The target is a glutathione S-transferase N-terminal domain-containing protein from Actinomycetota.

Target sequence: MLTLYQAEWCPDSHRVRQRLTELGVPFVAMQVEPRPEDREELREASGDDAIPVLLTEDDDAIGGADAIIAWLDEHYAEPDTARGHRAQARAHRF

Starting nanobody, numbered sequentially along the chain: QVQLQESGGGLVQAGGSLRLSCAASGYTLSTSMSGWYRQAPGKEREFVAAILKSGSTIYADSVKGRFTISRDNAKNTVYLQMNSLKPEDTAVYYCAAQESRGGFRTYWGQGTQVTVSS

In silico complex, binder last:
């Protein structure tokens, strides 16, 4: 199971969650403290307190939305329904 | 004192090749993710390639098949082999390493200019 350190209010976290939805990939969402200096668990897991961070099942920590999305695209095939998820995201405007 | 020292940038004709190097001191690159970003004039910095703690590699779509990232753990150095260069690859290339301890940030090199002429 993939683990994503993220927050609802974080635009970069949203980009990653949107891609995970498009790919149909289940994940554990880990909440972080609002202030970076208070994110002790994330620092223990990744060595960084910035979000988003993806923890893979192979004990890799990947920081940054672009890097995470590139990794997801390499490890998961895009399903036919991904286009529909993109259309829904545009229609609902969070 | 983490220091990332980049080298290998320069001017090259389209279709040519360059190899960038990033030597690290004060930090062991194999303990976390490191890699390359680039920034063209008037654009935001964008992800290029990364190598993970496990040795697995990640590439931006725009460079797949043309660029290869590698790490030499004995030399504590990460490399970017850039082949089939295009004018669109013109940018300042930055080495980045994710701090594995005490971590609040990514460390960056000063950048090296890559210019691809048509």
């Amino acid at each position: 199971m993939l683990t994503l350190y993220q927050a609802e209010w974080c635009p970069d976290s949203h980009r990653v969650r949107q891609r995970l939805t498009e790919l149909g990939v289940p994940f554990v969402a880990m909440q972080v403290e609002p202030r970076p200096e208070d994110r002790e668990e994330l620092r223990e897991a990744s060595g960084d307190d910035a979000i988003p961070v993806l923890l893979t099942e192979d004990d890799d920590a990947i920081g940054g939305a672009d890097a995470i999305i590139a990794w997801l695209d390499e490890h998961y095939a895009e399903p036919d329904t991904a286009r529909g998820h993109r259309a829904q995201a545009r229609a609902h405007r969070f | 004192q983490v220091q990332l020292q980049e080298s290998g940038g320069g001017l090259v004709q389209a279709g040519g090749s360059l190899r960038l190097s990033c030597a690290a001191s004060g930090y062991t690159l194999s303990t976390s993710m490191s890699g390359w970003y680039r920034q063209a004039p008037g654009k935001e910095r964008e992800f290029v390639a990364a190598i993970l703690k496990s040795g697995s590699t990640i590439y931006a779509d725009s460079v797949k098949g043309r660029f290869t990232i590698s790490r030499d753990n004995a030399k504590n150095t990460v490399y970017l082999q850039m082949n089939s260069l295009k004018p669109e690859d013109t940018a300042v290339y930055y080495c980045a390493a994710q701090e594995s301890r005490g971590g609040f940030r990514t460390y960056w090199g000063q950048g090296t200019q890559v210019t691809v002429s048509s």

All structures and binding outcomes here are computed predictions, not measurements.

## Mutant 1: M33Y/G103Y

The double mutation M33Y/G103Y is predicted to be strongly deleterious. In the starting nanobody, Met33 of CDR1 rests against target Ile62, while Gly103 of CDR3 grazes target Arg43, Asp48 and Asp49. With both tyrosines, no reliable complex is modelled. The rings may be too bulky, but neither can be blamed individually.

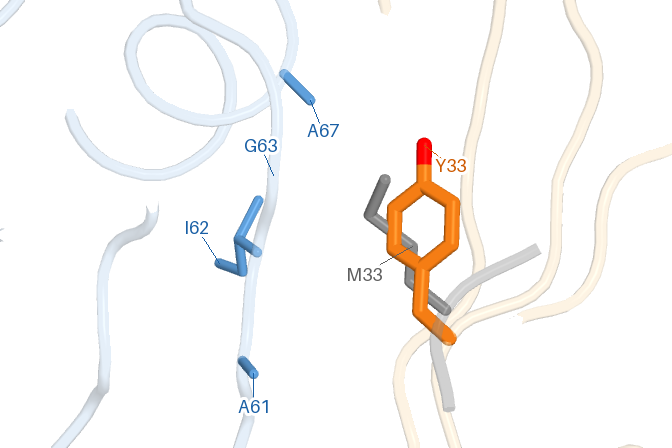
M33Y beside target Ile62, Gly63 and Ala67, with the old side chain gray, the new one orange and target residues blue. Only one of the repeated predictions is pictured each time, with dashes for its possible hydrogen bonds; the text follows the consensus of the predictions, so the two can differ.

## Mutant 2: L52I

L52I, in CDR2, is expected to reduce affinity greatly. Leu52 lies against Asp60 and Ile62 on a target strand, whereas the mutant cannot be placed with confidence. Isoleucine is similarly hydrophobic but branches nearer the backbone, which suggests that shape matters here.

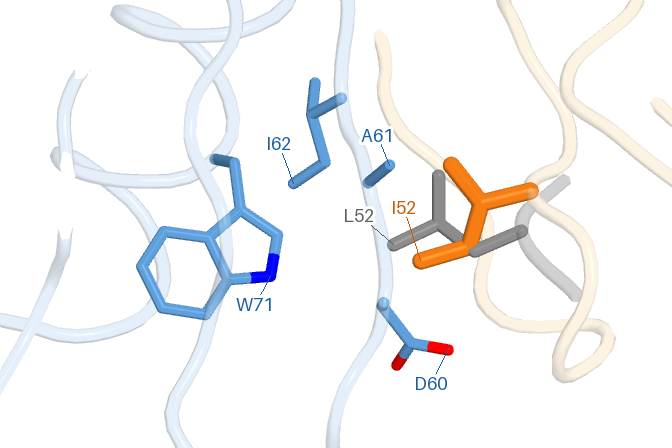
L52I with target Asp60, Ile62 and Trp71.

## Mutant 3: E99R

E99R, in CDR3, is disfavored by the calculation. Glu99 only brushes target Ser46, Gly47 and Asp48. A positive charge might seem suited to this acidic neighborhood, yet the mutant has no dependable binding mode, and the light original contacts do not explain why.

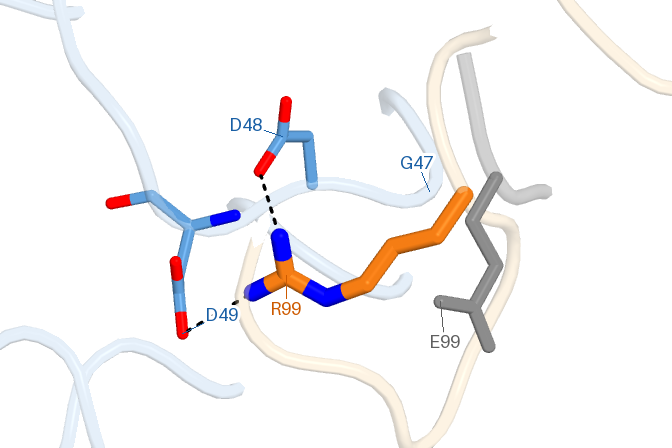
E99R near target Gly47, Asp48 and Asp49.

## Mutant 4: S32Q/S100G

S32Q/S100G is predicted to be beneficial and becomes the running best. In CDR1, Ser32 has no persistent partner, but the longer Gln32 reaches target Ser46. In CDR3, position 100 skims target Gly47 both before and after. Either the new packing or glycine's backbone freedom could help, and their contributions cannot be separated.

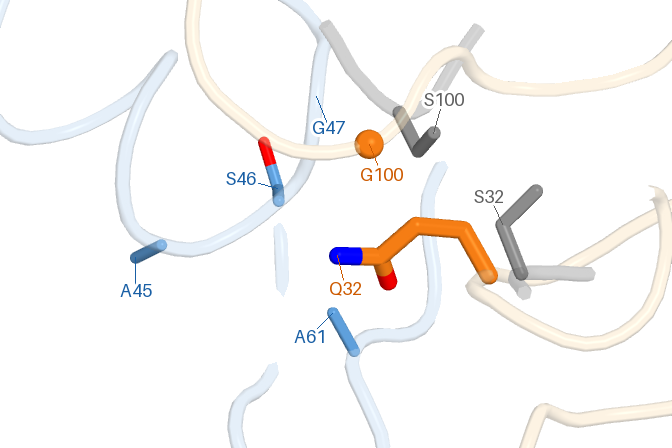
S32Q/S100G with target Ala45, Ser46, Gly47 and Ala61.

## Mutant 5: Q32R

Q32R is predicted to be damaging, so Gln32 stays. Glutamine's packing against target Ser46 gives way to a hydrogen bond from arginine to that residue's backbone. The bond may not repay the lost packing and the cost of restraining a long, charged side chain.

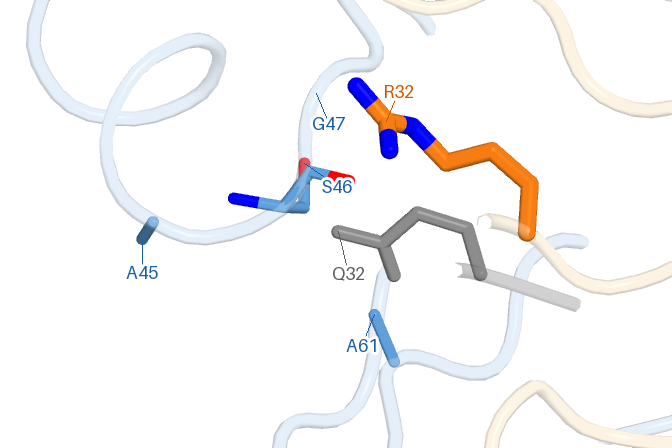
Q32R beside target Ala45, Ser46 and Gly47.

## Mutant 6: L52M

The calculation strongly disfavors L52M. As with isoleucine, replacing the leucine that covers target Asp60 and Ile62 leaves no credible complex. Methionine is nonpolar but unbranched and flexible, so hydrophobicity alone again appears insufficient.

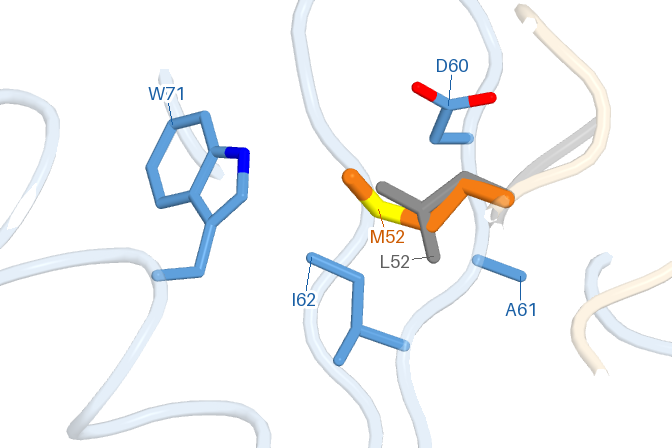
L52M with target Asp60, Ile62 and Trp71.

## Mutant 7: F104G

F104G, in CDR3, is expected to enhance affinity greatly and is carried forward. Phe104, which initially lies against target Asp49, makes only glancing contact with target Gly47 and Asp48 by this stage. Gly104 instead forms a main-chain hydrogen bond with the backbone of target Asp49. Removing an underused ring probably lets the two loops approach more closely.

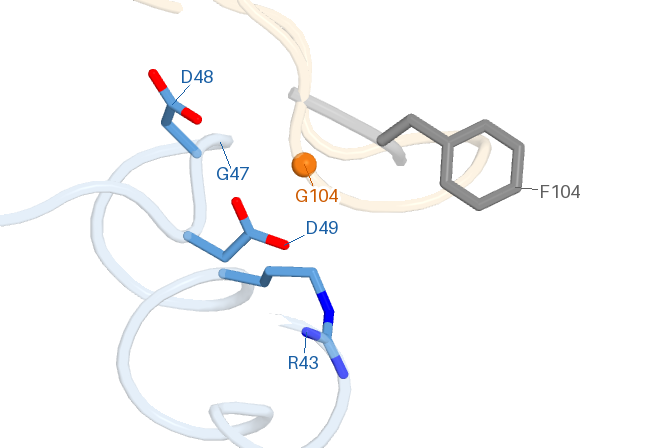
F104G near target Arg43, Gly47, Asp48 and Asp49.

## Mutant 8: I58Y/G104H

I58Y/G104H is predicted to be highly damaging. In CDR2, Tyr58 retains isoleucine's contacts with target Ile62, Ala70 and Trp71, reaches target Ala67 and Glu74, and bonds to the Ala67 backbone. His104, however, loses glycine's backbone bond to target Asp49, and the salt bridge from binder Lys53 to target Asp59 disappears. These losses may outweigh the added contacts, although either mutation could be responsible.

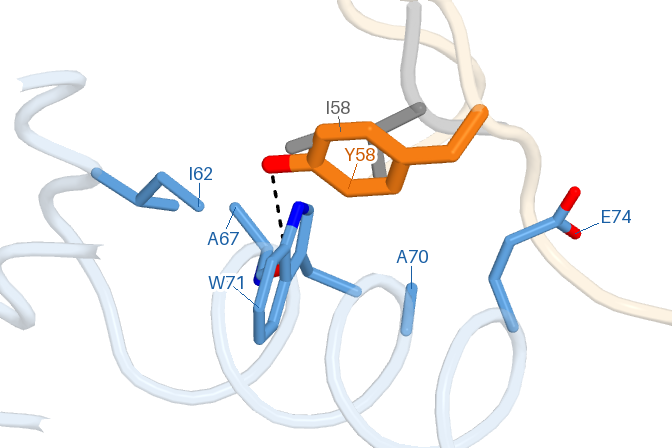
I58Y among target Ile62, Ala67, Ala70, Trp71 and Glu74.

## Mutant 9: T106S

T106S, in CDR3, is predicted to be advantageous and joins the running best. Thr106 hydrogen-bonds to target Asp48, whereas Ser106 has no stable contact in this model. Elsewhere, binder Gln32 gains a hydrogen bond to the target backbone at Ala45, and binder Gln98 does so at Ser46 and Ala61. The benefit seems indirect, perhaps because losing a methyl group lets CDR3 settle differently.

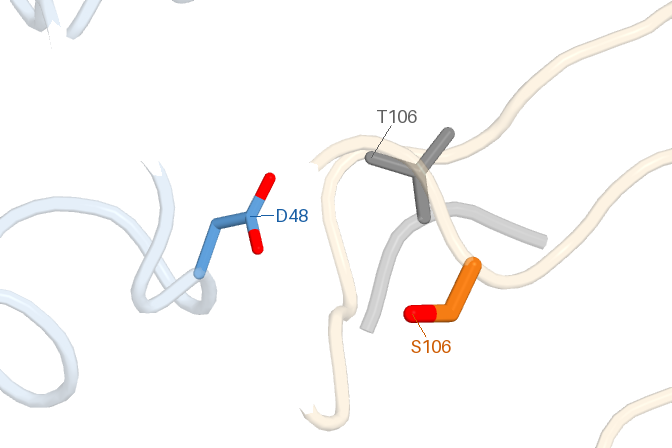
T106S with target Asp48.

## Mutant 10: E99R

On the updated running best, E99R is strongly disfavored by the calculation. Position 99 trades a faint contact with target Gly47 for equally faint ones with Ala45 and Ser46, and the nanobody shifts. Binder Arg101 gains a salt bridge to target Asp59, but binder Gln32 and Gln98 lose their hold on target Ala45 and Ser46. Releasing this helix end plausibly costs more than the ion pair returns.

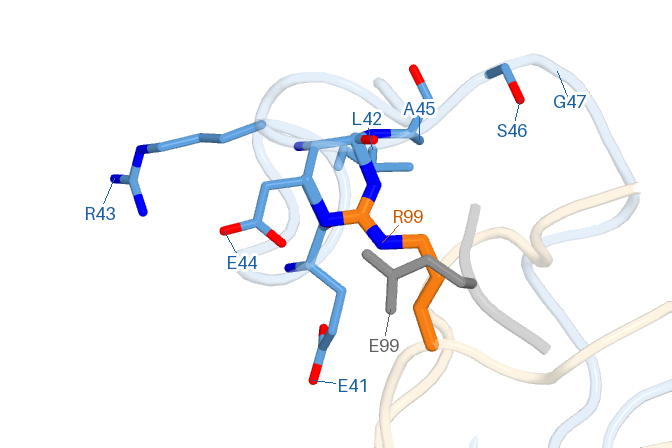
E99R beside the target segment from Glu41 to Gly47.

## Mutant 11: K53L/R105K

A large reduction in affinity is expected for K53L/R105K. In CDR2, the Lys53 salt bridge to target Asp59 is replaced by a bond from the Leu53 backbone to target Asp60. In CDR3, Lys105 pairs backbones with target Gly47, where arginine merely grazes Asp48. The nanobody also moves, and its Gln32 and Gln98 lose bonds to the target backbone. That rearrangement may explain the result, but cannot be assigned to one mutation.

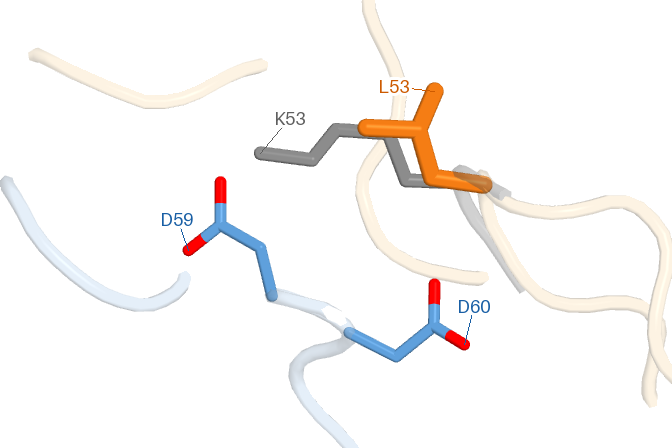
K53L with target Asp59 and Asp60.

## Mutant 12: S54M

S54M, in CDR2, is predicted to be severely deleterious. Ser54 hydrogen-bonds to target Asp60 through both backbone and hydroxyl. Methionine keeps the backbone bond but sets a nonpolar chain against the carboxylate, probably a poor substitute for a donor. Binder Gln32 also loses its bond to target Ala45.

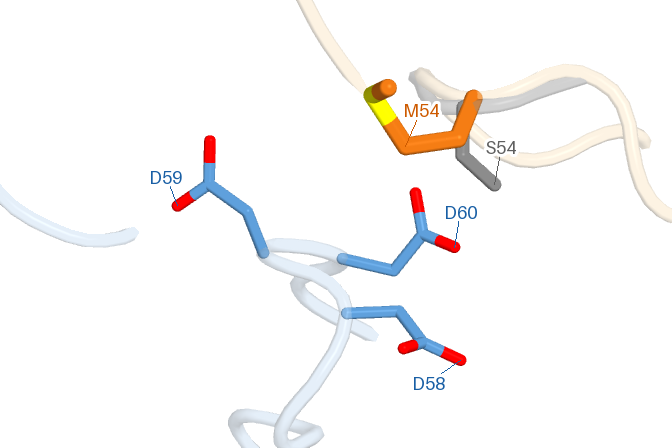
S54M near target Asp58, Asp59 and Asp60.

## Mutant 13: I58S

I58S is expected to reduce affinity sharply. Binder Ile58 spans target Ile62, Ala70 and Trp71, a hydrophobic patch between strand and helix, whereas serine reaches only Ala70. Binder Met33 and Phe47 pick up contacts on that helix, but these apparently cannot replace the lost nonpolar cover.

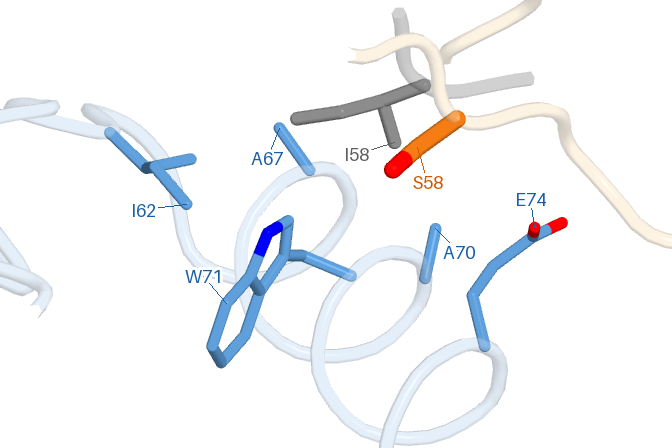
I58S facing target Ile62, Ala70 and Trp71.

## Mutant 14: G102R

G102R, in CDR3, is predicted to be neutral and is not retained. The Gly102 backbone bonds to target Asp49, while arginine only skims target Arg43 and Asp49. Binder Gln32 gains a bond to the backbone of target Ser46, which may offset the loss.

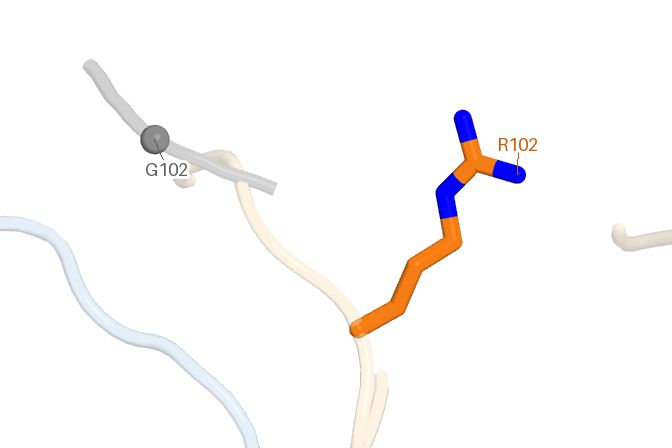
G102R, with the old binder laid onto the new pose and no target residue near enough to draw.

## Mutant 15: E99R/G103D

E99R/G103D is favored by the calculation and becomes the running best. Both positions remain peripheral: Arg99 brushes target Asp48 as well as Gly47, and Asp103 brushes target Pro36 as well as Asp49. Binder Met33 gains packing against target Gly63, and the binder's Gly104 backbone gains a bond to target Asp49. Since E99R alone is disfavored on this same background, its effect may depend on its partner, perhaps through opposite charges shaping CDR3. G103D is not tested alone, so this remains an inference.

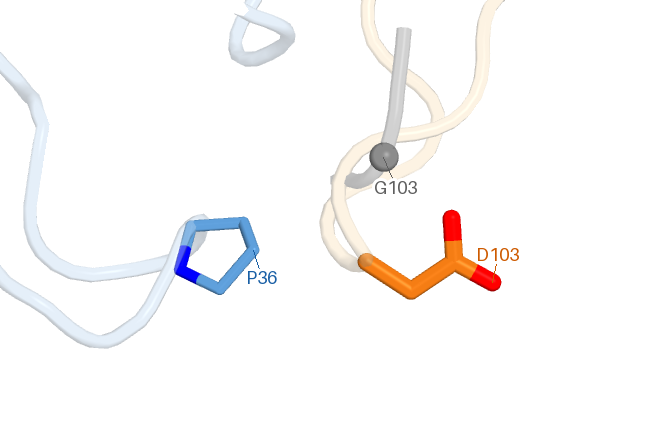
G103D near target Pro36, with the old binder laid onto the new pose.

## Mutant 16: Q98T

Q98T, in CDR3, is predicted to be deleterious. Gln98 hydrogen-bonds to the target backbone at Ser46, Ala61 and Gly63, and threonine preserves only its packing against target Asp48. Binder Arg99 gains a backbone bond to target Gly47, while binder Gly102 loses its bond to target Asp49. Threonine is probably too short to bridge helix and strand as the amide does.

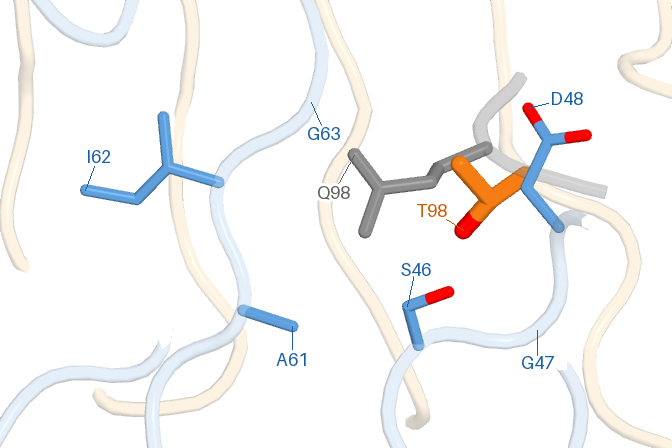
Q98T with target Ser46, Asp48, Ala61 and Gly63.

## Mutant 17: R99S

R99S is expected to reduce affinity, so Arg99 remains. Neither residue makes more than light contact around target Gly47. With serine, however, binder Met33, Gln98 and Gly100 lose contacts with target Gly63, Asp48 and Gly47, respectively. Position 99 thus seems to act through the surrounding structure, in a way that depends on context.

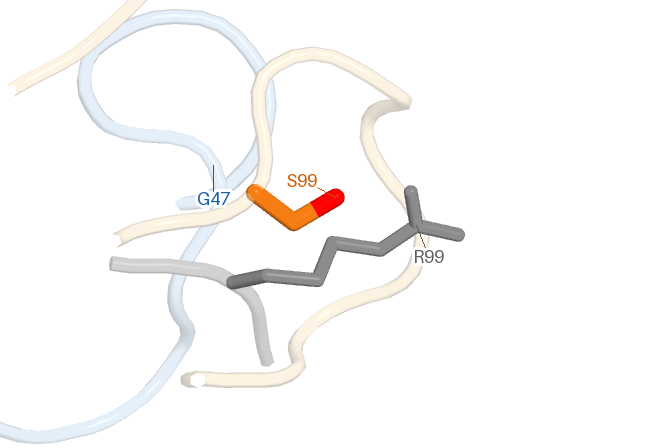
R99S beside target Gly47.

## Mutant 18: L52F/D103G

L52F/D103G is predicted to be very damaging. It enlarges the binder residue lying against target Asp60 and Ile62 and removes the aspartate near target Pro36 and Asp49, and no trustworthy complex results. This agrees with the earlier sensitivity of binder Leu52, although leaving Arg99 without Asp103 in CDR3 could also contribute.

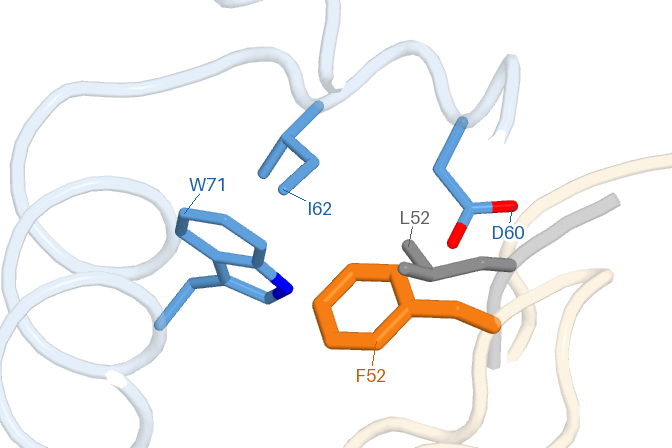
L52F with target Asp60, Ile62 and Trp71.

## The overall best design

The best design is mutant 15, which carries S32Q/E99R/S100G/G103D/F104G/T106S. The calculation strongly favors it over the starting nanobody and models its interface with confidence.

Final sequence: QVQLQESGGGLVQAGGSLRLSCAASGYTLSTQMSGWYRQAPGKEREFVAAILKSGSTIYADSVKGRFTISRDNAKNTVYLQMNSLKPEDTAVYYCAAQRGRGDGRSYWGQGTQVTVSS

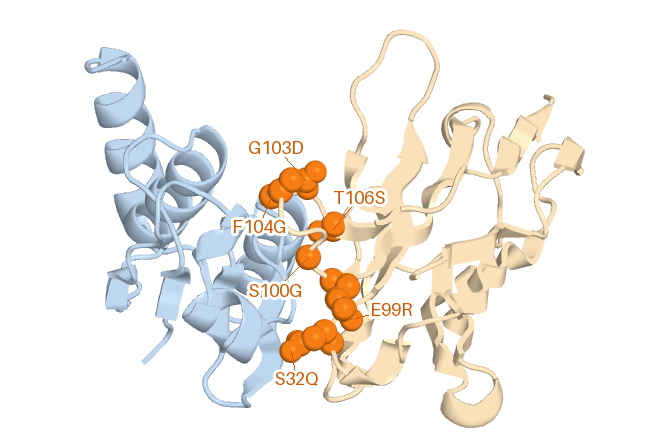
The final complex, with the target pale blue, the binder pale orange and side chains that differ from the start as orange spheres.

## What the target wants from a binder

The predictions favor well-fitted nonpolar side chains around target Ile62, supplied by binder Met33, Leu52 and Ile58, the last also covering target Ala70 and Trp71. Beside this patch they favor a small hydrogen-bond donor, binder Ser54, for target Asp60. In the binder framework, Phe47 lies against target Asp66 and Ala67, and Lys64 pairs with target Glu74, though neither is tested by mutation.

Along target Ala45 to Asp49, the predictions favor hydrogen bonds involving main-chain atoms. Glutamines at binder positions 32 and 98 reach the target backbone, while a glycine-rich CDR3 offers its own backbone, from Gly100 to target Gly47 and from Gly102 and Gly104 to target Asp49. Serine is preferred to threonine at binder position 106 and bonds to target Asp48 in the final model. Binder Arg99 is favored only in company with Asp103.

In the binder, the predictions argue against replacing Leu52 even conservatively, shortening Ile58 or Gln98, exchanging the Ser54 hydroxyl for a nonpolar chain, or placing a ring at position 104. Although the target surface is acidic, they favor none of the arginines introduced singly, and they tend to disfavor new contacts gained at the expense of the glutamines' hydrogen bonds.